# Reviewing an antibody interface on a Mesorhizobium CENP-V/GFA protein

A phenylalanine sits in a loop near the C-terminus of the target, a CENP-V/GFA domain-containing protein from Mesorhizobium. An arginine precedes it, and a nearby helix adds adjacent glutamates to the site.

Target sequence: MRGRCLCGAIAFEVDGPAQACVVCHCESCRRQCSAPMTTYIGVLDGQWRWLGKPPKVFNSSPGVERTFCDCCGSPLSFRSKNMSGVMHFFAAAMAEPEKFAPTLHVAFEEKLPWLELADGLPTRFGPDYTKG

Starting antibody Fv: VH: EVQLQQSGAELVRPGSSVKISCKGSGYDFAKSIINWVKQRPGQGLEWIGQIDVRNDDTNYNGKFKGKATLTADKSSSTAYMQLSSLTSEDSAVYFCASWFAKNGTLAIFWGQGTSVTVSS VL: DIVLTQSPASLTVSLGQRATISCRASESLTFDGKNYLHWYQQKPGQPPKLLIYRASTLESGIPARFSGSGSRTDFTLTINPVEADDVATYYCQQYYTSHLTFGGGTKLEIK

In silico complex, binder last:
């Protein structure tokens, strides 16, 4: 399965079935994507690779890397040393984003108050969604 | 004004069950997560589990799986915890705490506690 | 599960002095500059009361003599100056994971 930035200079590939997909309400993800919320998938190291041009990396805080395309600005992924061995790709960058339905909300305490979602999904406070 | 009112003290025999209630008012109970906490006399706080009132999703401390069962009733704004197969180790004060999102932060309100005494 | 170790288990201070309570986590509680740890005060016969949100943010209505600091695995609650009303047990609690855990508590007493 593949995803790409807007201009196509950067692409990535994920092997195997999709990992858990979440809706994230945290401020950091909202700022990275300039969006009221994001969706992302967690992918084990060894099950993903960059294709084409390598992404630019921004270290948003110690141990957190956020990637983007320096040609078009598209945000692509993030990873944290606290969740070692896992890359998080923004699910909207996938070629077939309809295949990555979220299963829960994380950082729900940071949800913008005017955003109303009727998906009935479970919610979690805080950042760690690896427990499912 | 946010309030959580718990049911009264319980004196019960070993091997029986008890059901504790936690009634919320003054906020949108249906959008909260209710946490349950155990405190034995002179001891610290121990997390039992939580229930997401929106969809009845539960998450338990493994130590309390099979001991505690969490439910909620949106229409009465009440959460429940049932404790089964009671022993003297279950004698404690049990708290409910409502966790809900408020202004980009996490608001937390506690019930007054329910004393459960298991005696033979 | 994330283990929280509080020290000391009990602390005796004089009125007007500084009290310092430590909470050490078995795993980092920091994600992207935010610390997923709360501090509570509990007086006998009462439920816990939230003092400090996200390690360092003072909860509304809590006196400014309470403060919190720290990051990653090491967190500190400071009471300065200590007043008679502060006799209580203090707990840290993490919500970095959905399996919540509390520290063992620190009992504060006044000489």
């Amino acid at each position: 399965m593949r995803g790409r930035c807007l201009c196509g200079a950067i692409a990535f590939e994920v092997d195997g079935p999709a990992q858990a997909c979440v809706v994230c309400h945290c401020e950091s993800c909202r700022r990275q994507c300039s969006a009221p919320m994001t969706t992302y998938i967690g992918v084990l190291d060894g099950q993903w690779r960059w294709l084409g041009k390598p992404p630019k990396v921004f270290n948003s805080s110690p141990g957190v890397e956020r990637t983007f395309c320096d040609c078009c600005g598209s945000p692509l992924s993030f990873r944290s040393k606290n969740m070692s061995g896992v890359m998080h790709f923004f699910a909207a960058a996938m070629a077939e984003p309809e295949k990555f339905a979220p299963t829960l909300h994380v950082a729900f305490e940071e949800k913008l108050p005017w955003l109303e979602l009727a998906d009935g999904l479970p919610t979690r406070f805080g950042p760690d969604y690896t427990k499912g | 004004e946010v309030q959580l009112q718990q049911s009264g003290a319980e004196l019960v025999r070993p091997g029986s069950s008890v059901k504790i209630s936690c009634k919320g008012s003054g906020y949108d109970f249906a959008k909260s997560i209710i946490n349950w906490v155990k405190q034995r006399p002179g001891q610290g706080l121990e997390w039992i589990g939580q229930i997401d009132v929106r969809n009845d999703d539960t998450n338990y401390n493994g130590k309390f799986k099979g001991k505690a069962t969490l439910t909620a009733d949106k229409s009465s704004s009440t959460a429940y915890m049932q404790l089964s197969s009671l022993t003297s180790e279950d004698s404690a004060v049990y708290f409910c705490a409502s966790w809900f999102a408020k202004n980009g932060t996490l608001a937390i309100f506690w019930g007054q506690g329910t004393s459960v005494t298991v005696s033979s | 599960d994330i283990v929280l170790t509080q020290s000391p288990a009990s602390l005796t201070v004089s009125l007007g002095q500084r009290a310092t309570i430590s909470c050490r986590a078995s795993e980092s509680l920091t994600f992207d500059g935010k610390n997923y740890l709360h501090w509570y005060q509990q007086k006998p016969g009462q439920p816990p009361k939230l003092l400090i949100y996200r390690a360092s943010t003072l909860e509304s209505g809590i006196p400014a003599r309470f403060s919190g600091s720290g990051s990653r695995t090491d967190f500190t609650l400071t009471i300065n100056p200590v007043e008679a009303d502060d006799v209580a047990t203090y707990y840290c609690q993490q919500y970095y994971t959905s399996h919540l855990t509390f520290g063992g508590g620190t009992k504060l007493e006044i000489k």

All structures and binding effects here are computed; none are measured. Numbering is sequential along each chain. H: and L: mark the antibody's heavy and light chains, and target residues have no prefix. Each variant is built on the incumbent, the best design so far.

## 1. H:Gly104

Introducing serine in place of H:Gly104 is predicted to leave binding about the same. This CDR-H3 glycine only grazes Glu109 and Glu110. Serine also brushes Lys111 and Pro113 but forms nothing firm, so the starting design stays.

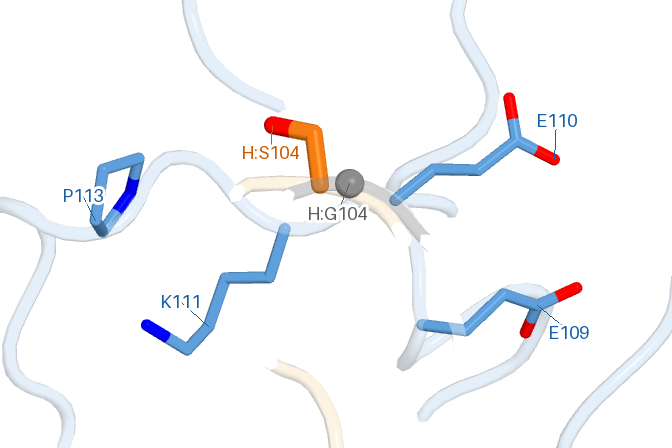
Serine (new, orange) in place of H:Gly104 (old, gray), with target residues Glu109, Glu110, Lys111 and Pro113 in blue. Here and below, any dashes link polar atoms that lie close in one sampled model; some don't hold up in repeat predictions, and the text doesn't count them.

## 2. H:Trp99 and H:Gly104

Computed for phenylalanine in place of H:Trp99 and glutamine in place of H:Gly104: tighter binding. The smaller CDR-H3 ring still rests against Phe125, although L:Tyr95 loses its contact there. Glutamine, longer than serine, reaches Arg30 with a hydrogen bond. Either swap could account for the gain, and both carry forward.

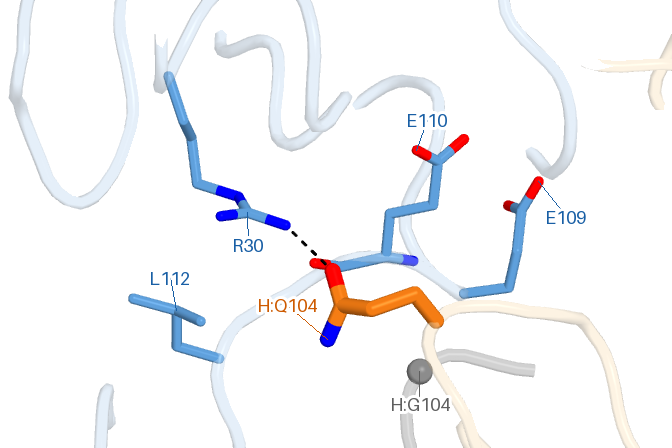
Glutamine in place of H:Gly104, with Arg30, Glu109, Glu110 and Leu112.

## 3. L:Tyr36 and L:Tyr95

Against the target, the variant with leucine in place of L:Tyr36 and lysine in place of L:Tyr95 is predicted to perform far worse than the incumbent. In CDR-L1, L:Tyr36 hydrogen-bonds to Glu110 and lies against Gly126 and Pro127; in CDR-L3, L:Tyr95 leans on Glu109. The variant cannot be placed reliably, so blaming lost ring contacts is an inference. Neither swap is kept.

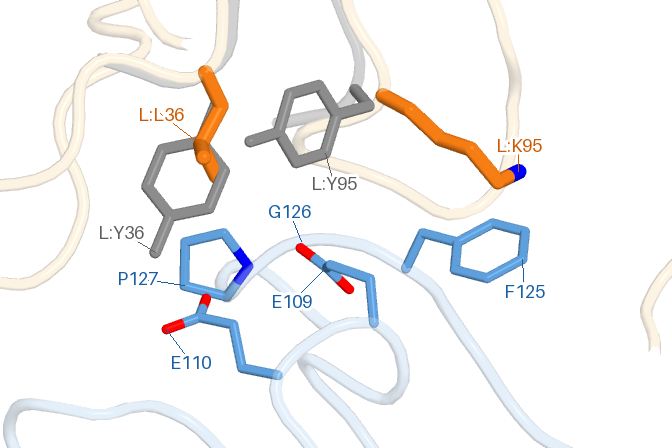
Leucine in place of L:Tyr36 and lysine in place of L:Tyr95, overlaid on the earlier pose, with Glu109, Glu110 and Pro127.

## 4. H:Phe99 and L:Tyr36

Versus the incumbent, the variant with tyrosine in place of H:Phe99 and leucine in place of L:Tyr36 is expected to bind far worse. It adds a hydroxyl near Phe125 and removes the one bonded to Glu110. Again no dependable complex emerges, and both swaps are dropped. The recurring leucine is the natural suspect, but it is never tested alone.

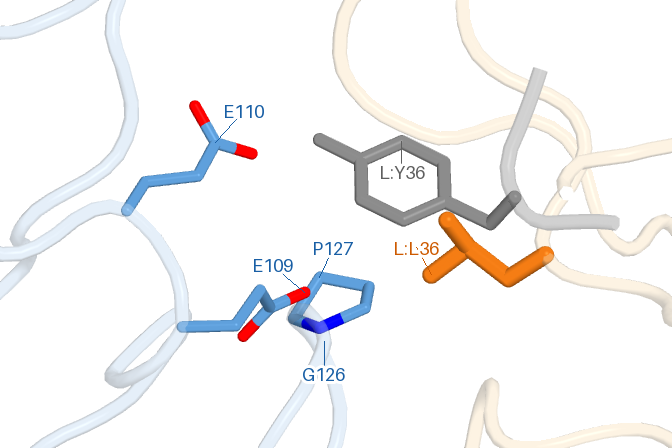
Leucine in place of L:Tyr36, with Glu109, Glu110, Gly126 and Pro127.

## 5. L:Ser98

The predicted effect of arginine in place of L:Ser98 is detrimental. This CDR-L3 serine sits against Arg124, and arginine keeps the contact while bringing positive charges together. Repulsion probably outweighs a new backbone hydrogen bond between H:Thr105 and Glu109. The serine stays.

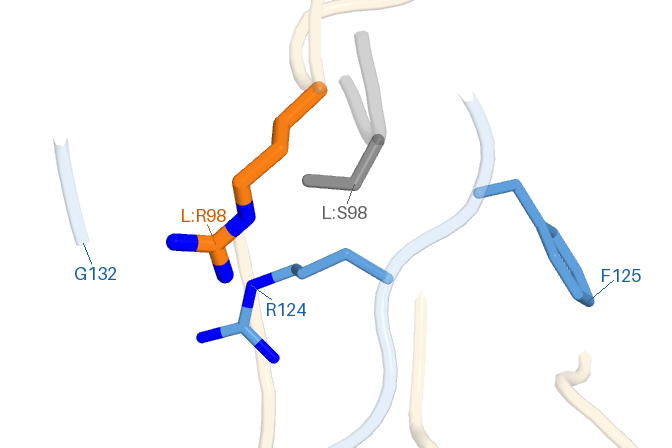
Arginine in place of L:Ser98, with Arg124, Phe125 and Gly132.

## 6. H:Asp57 and L:Tyr36

The variant with valine in place of H:Asp57 and glutamate in place of L:Tyr36 is classed as roughly neutral for predicted affinity. The antibody, however, docks differently. The CDR-H2 position leaves Pro122 for Glu109 and Phe125, while L:Glu36 forms a salt bridge with Arg124 instead of the tyrosine's bond to Glu110. The tie therefore says little about either swap in the original arrangement, and the incumbent stands.

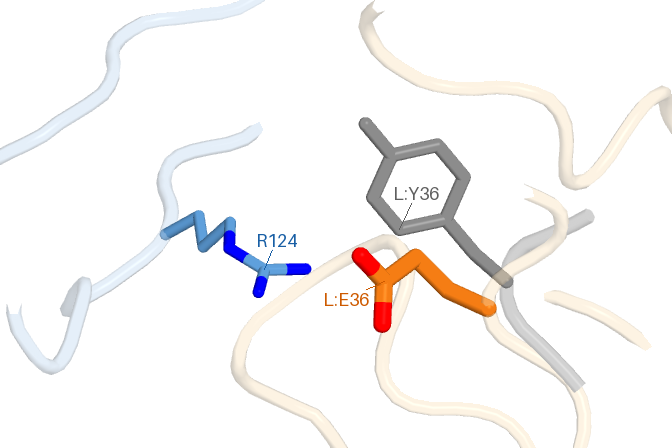
Glutamate in place of L:Tyr36, with Arg124 and the old binder overlaid on the new pose.

## 7. H:Asp57 and L:Tyr96

Introducing phenylalanine in place of H:Asp57 and isoleucine in place of L:Tyr96 is predicted to lower binding. Phenylalanine keeps Pro122 and adds Leu121. In CDR-L3, isoleucine retains Pro127 and the backbone bond to Asp128 and picks up Tyr129, but gives up the tyrosine's hydrogen bond to Asn82 and its packing against Asn82 and Asp128. Hydrogen bonds to Arg30 and Glu110 also vanish while others form, so the cause is unresolved. Both swaps are discarded.

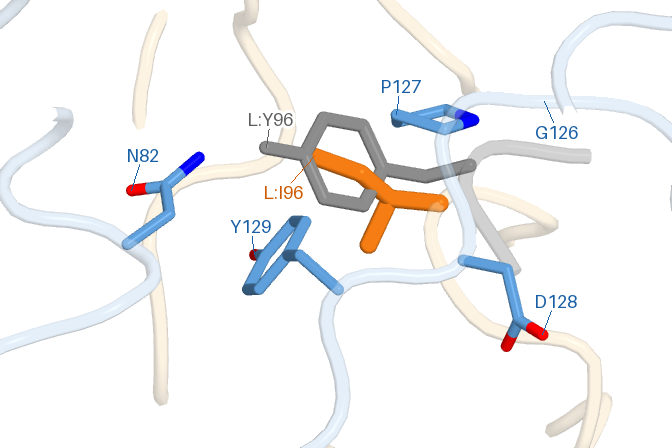
Isoleucine in place of L:Tyr96, with Asn82, Pro127, Asp128 and Tyr129.

## 8. H:Ile33

Computed for alanine in place of H:Ile33: essentially unaltered binding. The CDR-H1 isoleucine touches Phe125, whereas alanine makes no lasting contact. That packing may be dispensable, or a new hydrogen bond from H:Arg54 to the Leu121 backbone may compensate. The swap is not adopted.

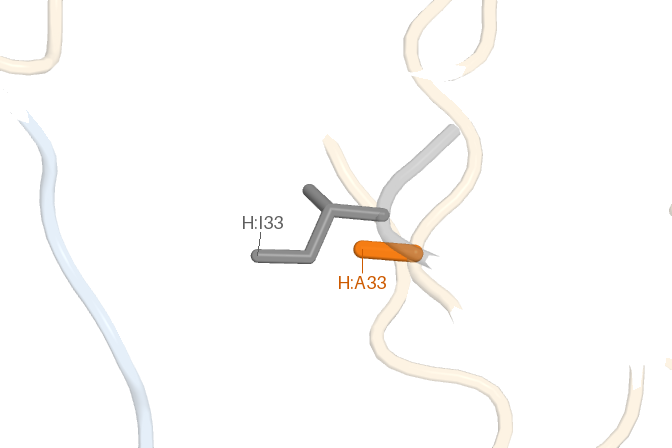
Alanine in place of H:Ile33, with the old binder overlaid on the new pose and no target residue near enough to draw.

## 9. L:Tyr96

Against the target, the variant with leucine in place of L:Tyr96 is predicted to perform far worse than the incumbent. No trustworthy pose shows what leucine does. Plausibly, its branched side chain cannot replace a flat ring spanning Asn82, Pro127 and Asp128. This single swap ties the loss to the position, and tyrosine stays.

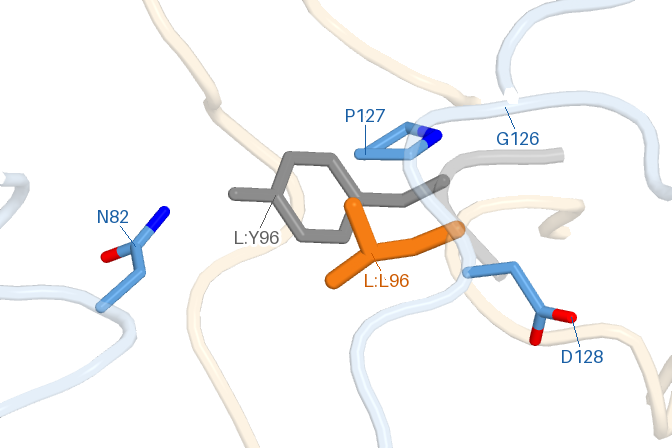
Leucine in place of L:Tyr96, with Asn82, Gly126, Pro127 and Asp128.

## 10. H:Ile33 and H:Arg54

Versus the incumbent, the variant with asparagine in place of H:Ile33 and lysine in place of H:Arg54 is expected to bind better. Asparagine preserves the Phe125 contact. In CDR-H2, arginine only skims Phe108 and Leu117, whereas lysine settles against Gly120 and hydrogen-bonds to the Leu121 backbone, a bond H:Asn55 relinquishes. H:Asp52 gains a bond to the Thr123 backbone, and H:Gln104 loses Arg30. A closer fit along the loop may explain the gain, which belongs to the pair. Both swaps carry forward.

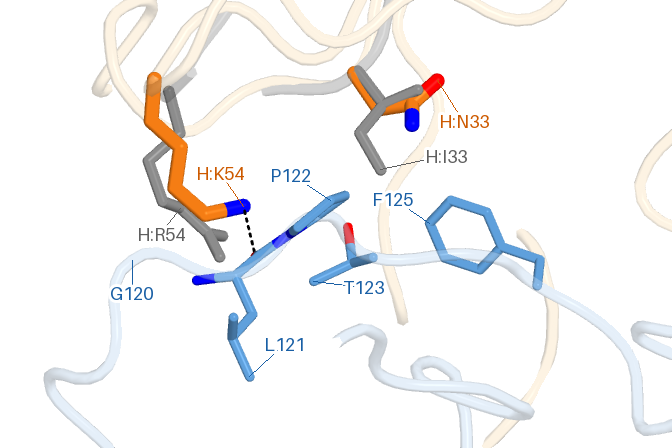
Lysine in place of H:Arg54 and asparagine in place of H:Ile33, with Gly120, Leu121, Thr123 and Phe125, the old binder overlaid on the new pose.

## 11. L:Phe31

The predicted effect of leucine in place of L:Phe31 is favorable. This CDR-L1 position keeps Val64 and Pro127 and now also meets the target's Ser28, suggesting that a smaller hydrophobic side chain fits more snugly. Elsewhere, H:Asn33 gains a hydrogen bond to Thr123 and H:Gln104 recovers Arg30, while L:Tyr96 loses its bond to Asn82. The variant becomes the incumbent.

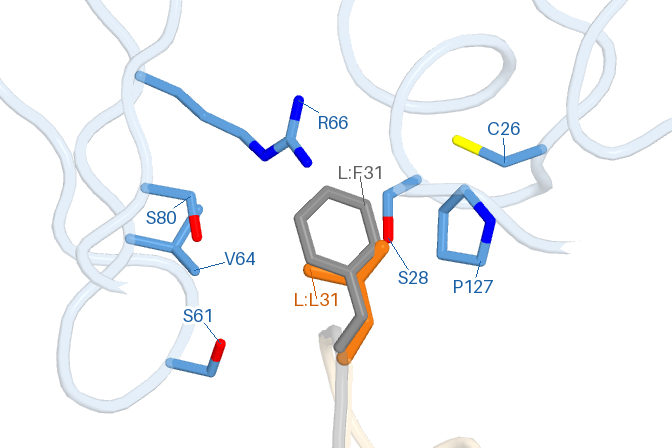
Leucine in place of L:Phe31, with the target's Ser28, Val64, Arg66 and Pro127.

## 12. H:Asp57 and L:Ser98

The variant with serine in place of H:Asp57 and glutamate in place of L:Ser98 is classed as reducing predicted affinity. In the incumbent, H:Asp57 forms a salt bridge with Arg124. Serine keeps only the Pro122 contact, and L:Glu98 takes over the bridge. Charge pairing survives, so the contacts do not clearly explain the decline. Neither swap is retained.

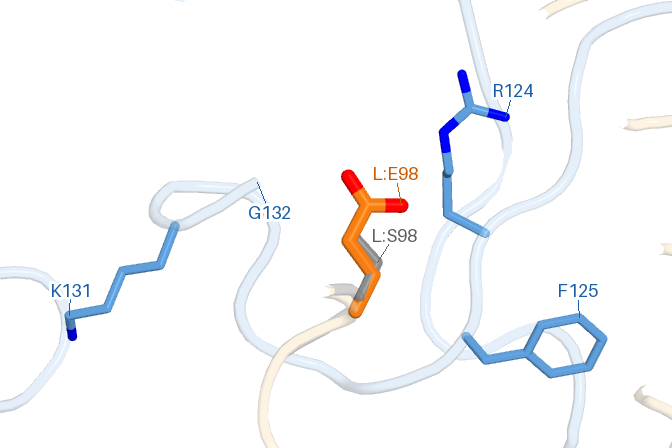
Glutamate in place of L:Ser98, with Arg124, Phe125, Lys131 and Gly132.

## 13. H:Asn55 and H:Phe99

Introducing isoleucine in place of H:Asn55 and histidine in place of H:Phe99 is predicted to lower binding. Isoleucine touches Gly120 and Pro122 but cannot reproduce asparagine's hydrogen bond to the Gly120 backbone, and neighboring H:Lys54 loses its hold on Gly120 and Leu121. Histidine still meets Phe125, with a more polar ring. Either change could be costly, and the incumbent remains.

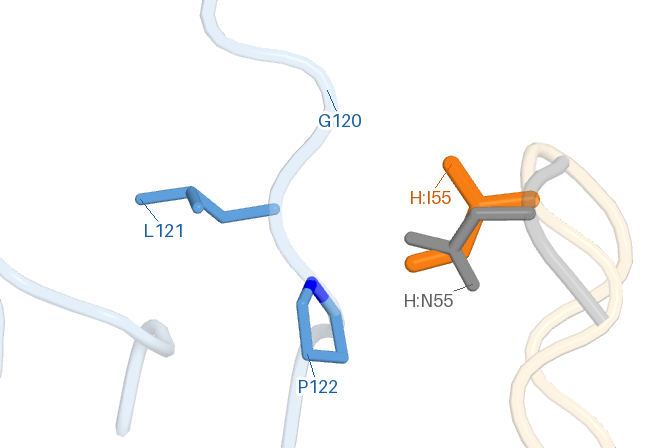
Isoleucine in place of H:Asn55, with Gly120, Leu121 and Pro122.

## 14. L:Ser28 and L:Lys34

Computed for threonine in place of L:Ser28 and histidine in place of L:Lys34: much weaker binding. The CDR-L1 lysine forms salt bridges with the target's Glu27 and Glu110; histidine, shorter and mostly uncharged, scarcely reaches Glu27. With threonine, a backbone hydrogen bond to Asn82 also disappears. Lost charge pairing seems the likelier cause, though the swaps are not separated. Both are dropped.

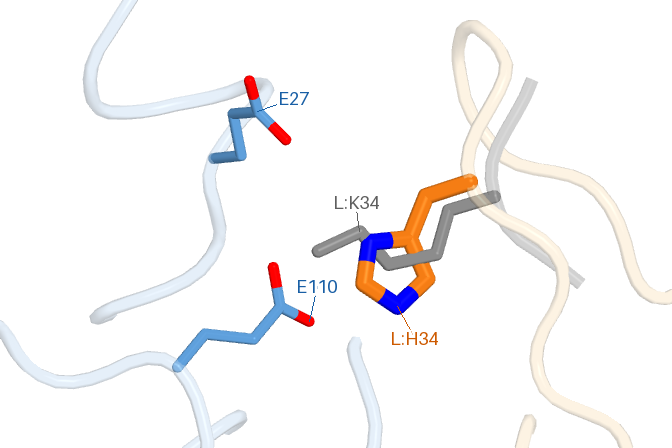
Histidine in place of L:Lys34, with the target's Glu27 and Glu110.

## 15. H:Ser32 and L:Tyr96

Against the target, the variant with alanine in place of H:Ser32 and leucine in place of L:Tyr96 is predicted to perform worse than the incumbent. The CDR-H1 position makes no stable contact either way. Leucine keeps Pro127 and the backbone bond to Asp128 but, like isoleucine, loses packing against Asn82 and Asp128. This supports the inference that the ring's breadth matters. The incumbent holds.

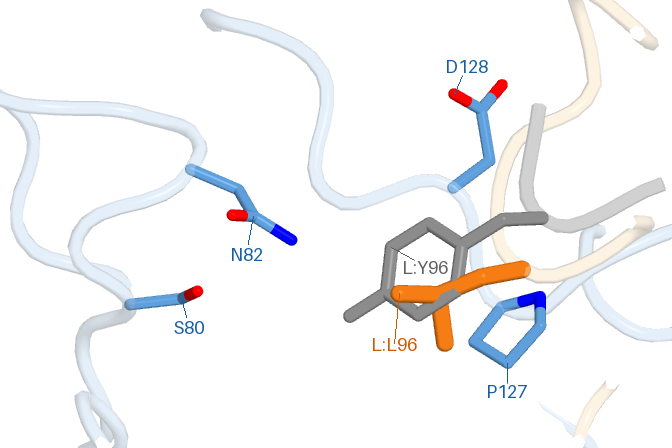
Leucine in place of L:Tyr96, with Ser80, Asn82, Pro127 and Asp128.

## 16. H:Gln104

Versus the incumbent, the variant with glycine in place of H:Gln104 is expected to bind about equally well. The reversion removes the Arg30 hydrogen bond and leaves only glancing contact with Glu109 and Glu110. Glutamine stays but apparently adds little. That hints that H:Phe99 drives the gain in variant 2, although the background has since changed.

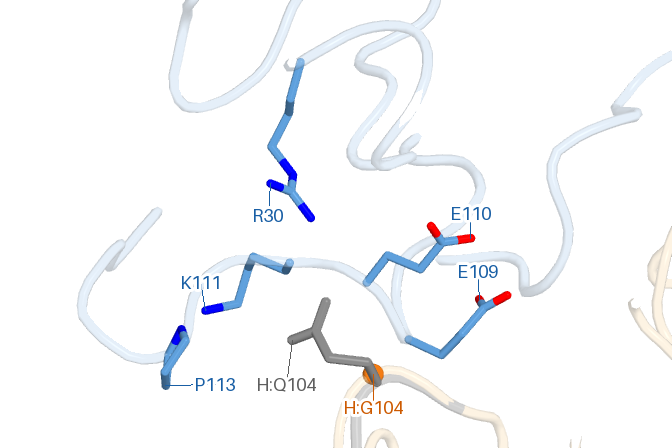
Glycine in place of H:Gln104, with Arg30, Glu109 and Glu110.

## What the target wants

The best design is variant 11, predicted to bind far better than the start, with a confidently modelled interface. It carries H:Asn33, H:Lys54, H:Phe99, H:Gln104 and L:Leu31.

Final design: VH: EVQLQQSGAELVRPGSSVKISCKGSGYDFAKSNINWVKQRPGQGLEWIGQIDVKNDDTNYNGKFKGKATLTADKSSSTAYMQLSSLTSEDSAVYFCASFFAKNQTLAIFWGQGTSVTVSS VL: DIVLTQSPASLTVSLGQRATISCRASESLTLDGKNYLHWYQQKPGQPPKLLIYRASTLESGIPARFSGSGSRTDFTLTINPVEADDVATYYCQQYYTSHLTFGGGTKLEIK

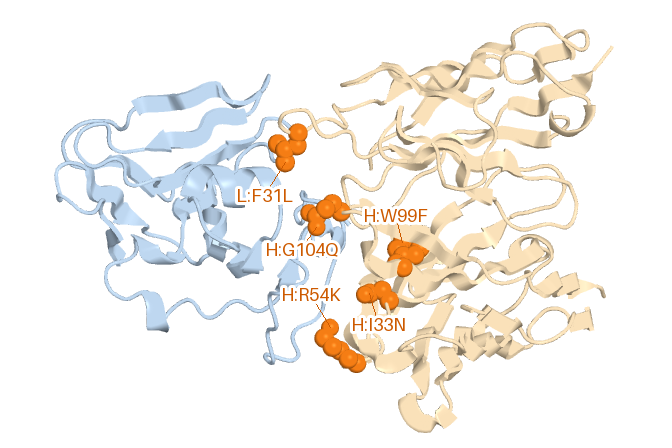
The final complex, with the target pale blue, the binder pale orange and side chains that differ from the start as orange spheres.

Along the loop from Gly120 to Thr123, the predictions favor polar side chains that bond to the backbone: H:Asn33, H:Asp52, H:Lys54 and H:Asn55. They favor hydrophobic cover for Phe125, from H:Phe99 and H:Leu106, and for Val64 and Pro127, from L:Leu31. Tyrosine is preferred at L:96 and, less certainly, L:36.

The favored charge pattern puts L:Lys34 between the target's Glu27 and Glu110, and H:Asp57 by Arg124, with small L:Ser98 alongside. L:Asp32 pairs with Arg66 but, like H:Asp52 and H:Leu106, is never varied. H:104 tolerates glycine, serine or glutamine.

The predictions argue against arginine at L:98 and branched aliphatic side chains at L:96. On the weaker evidence of paired swaps, they also discourage leucine at L:36, isoleucine at H:55 and giving up the charge at L:34.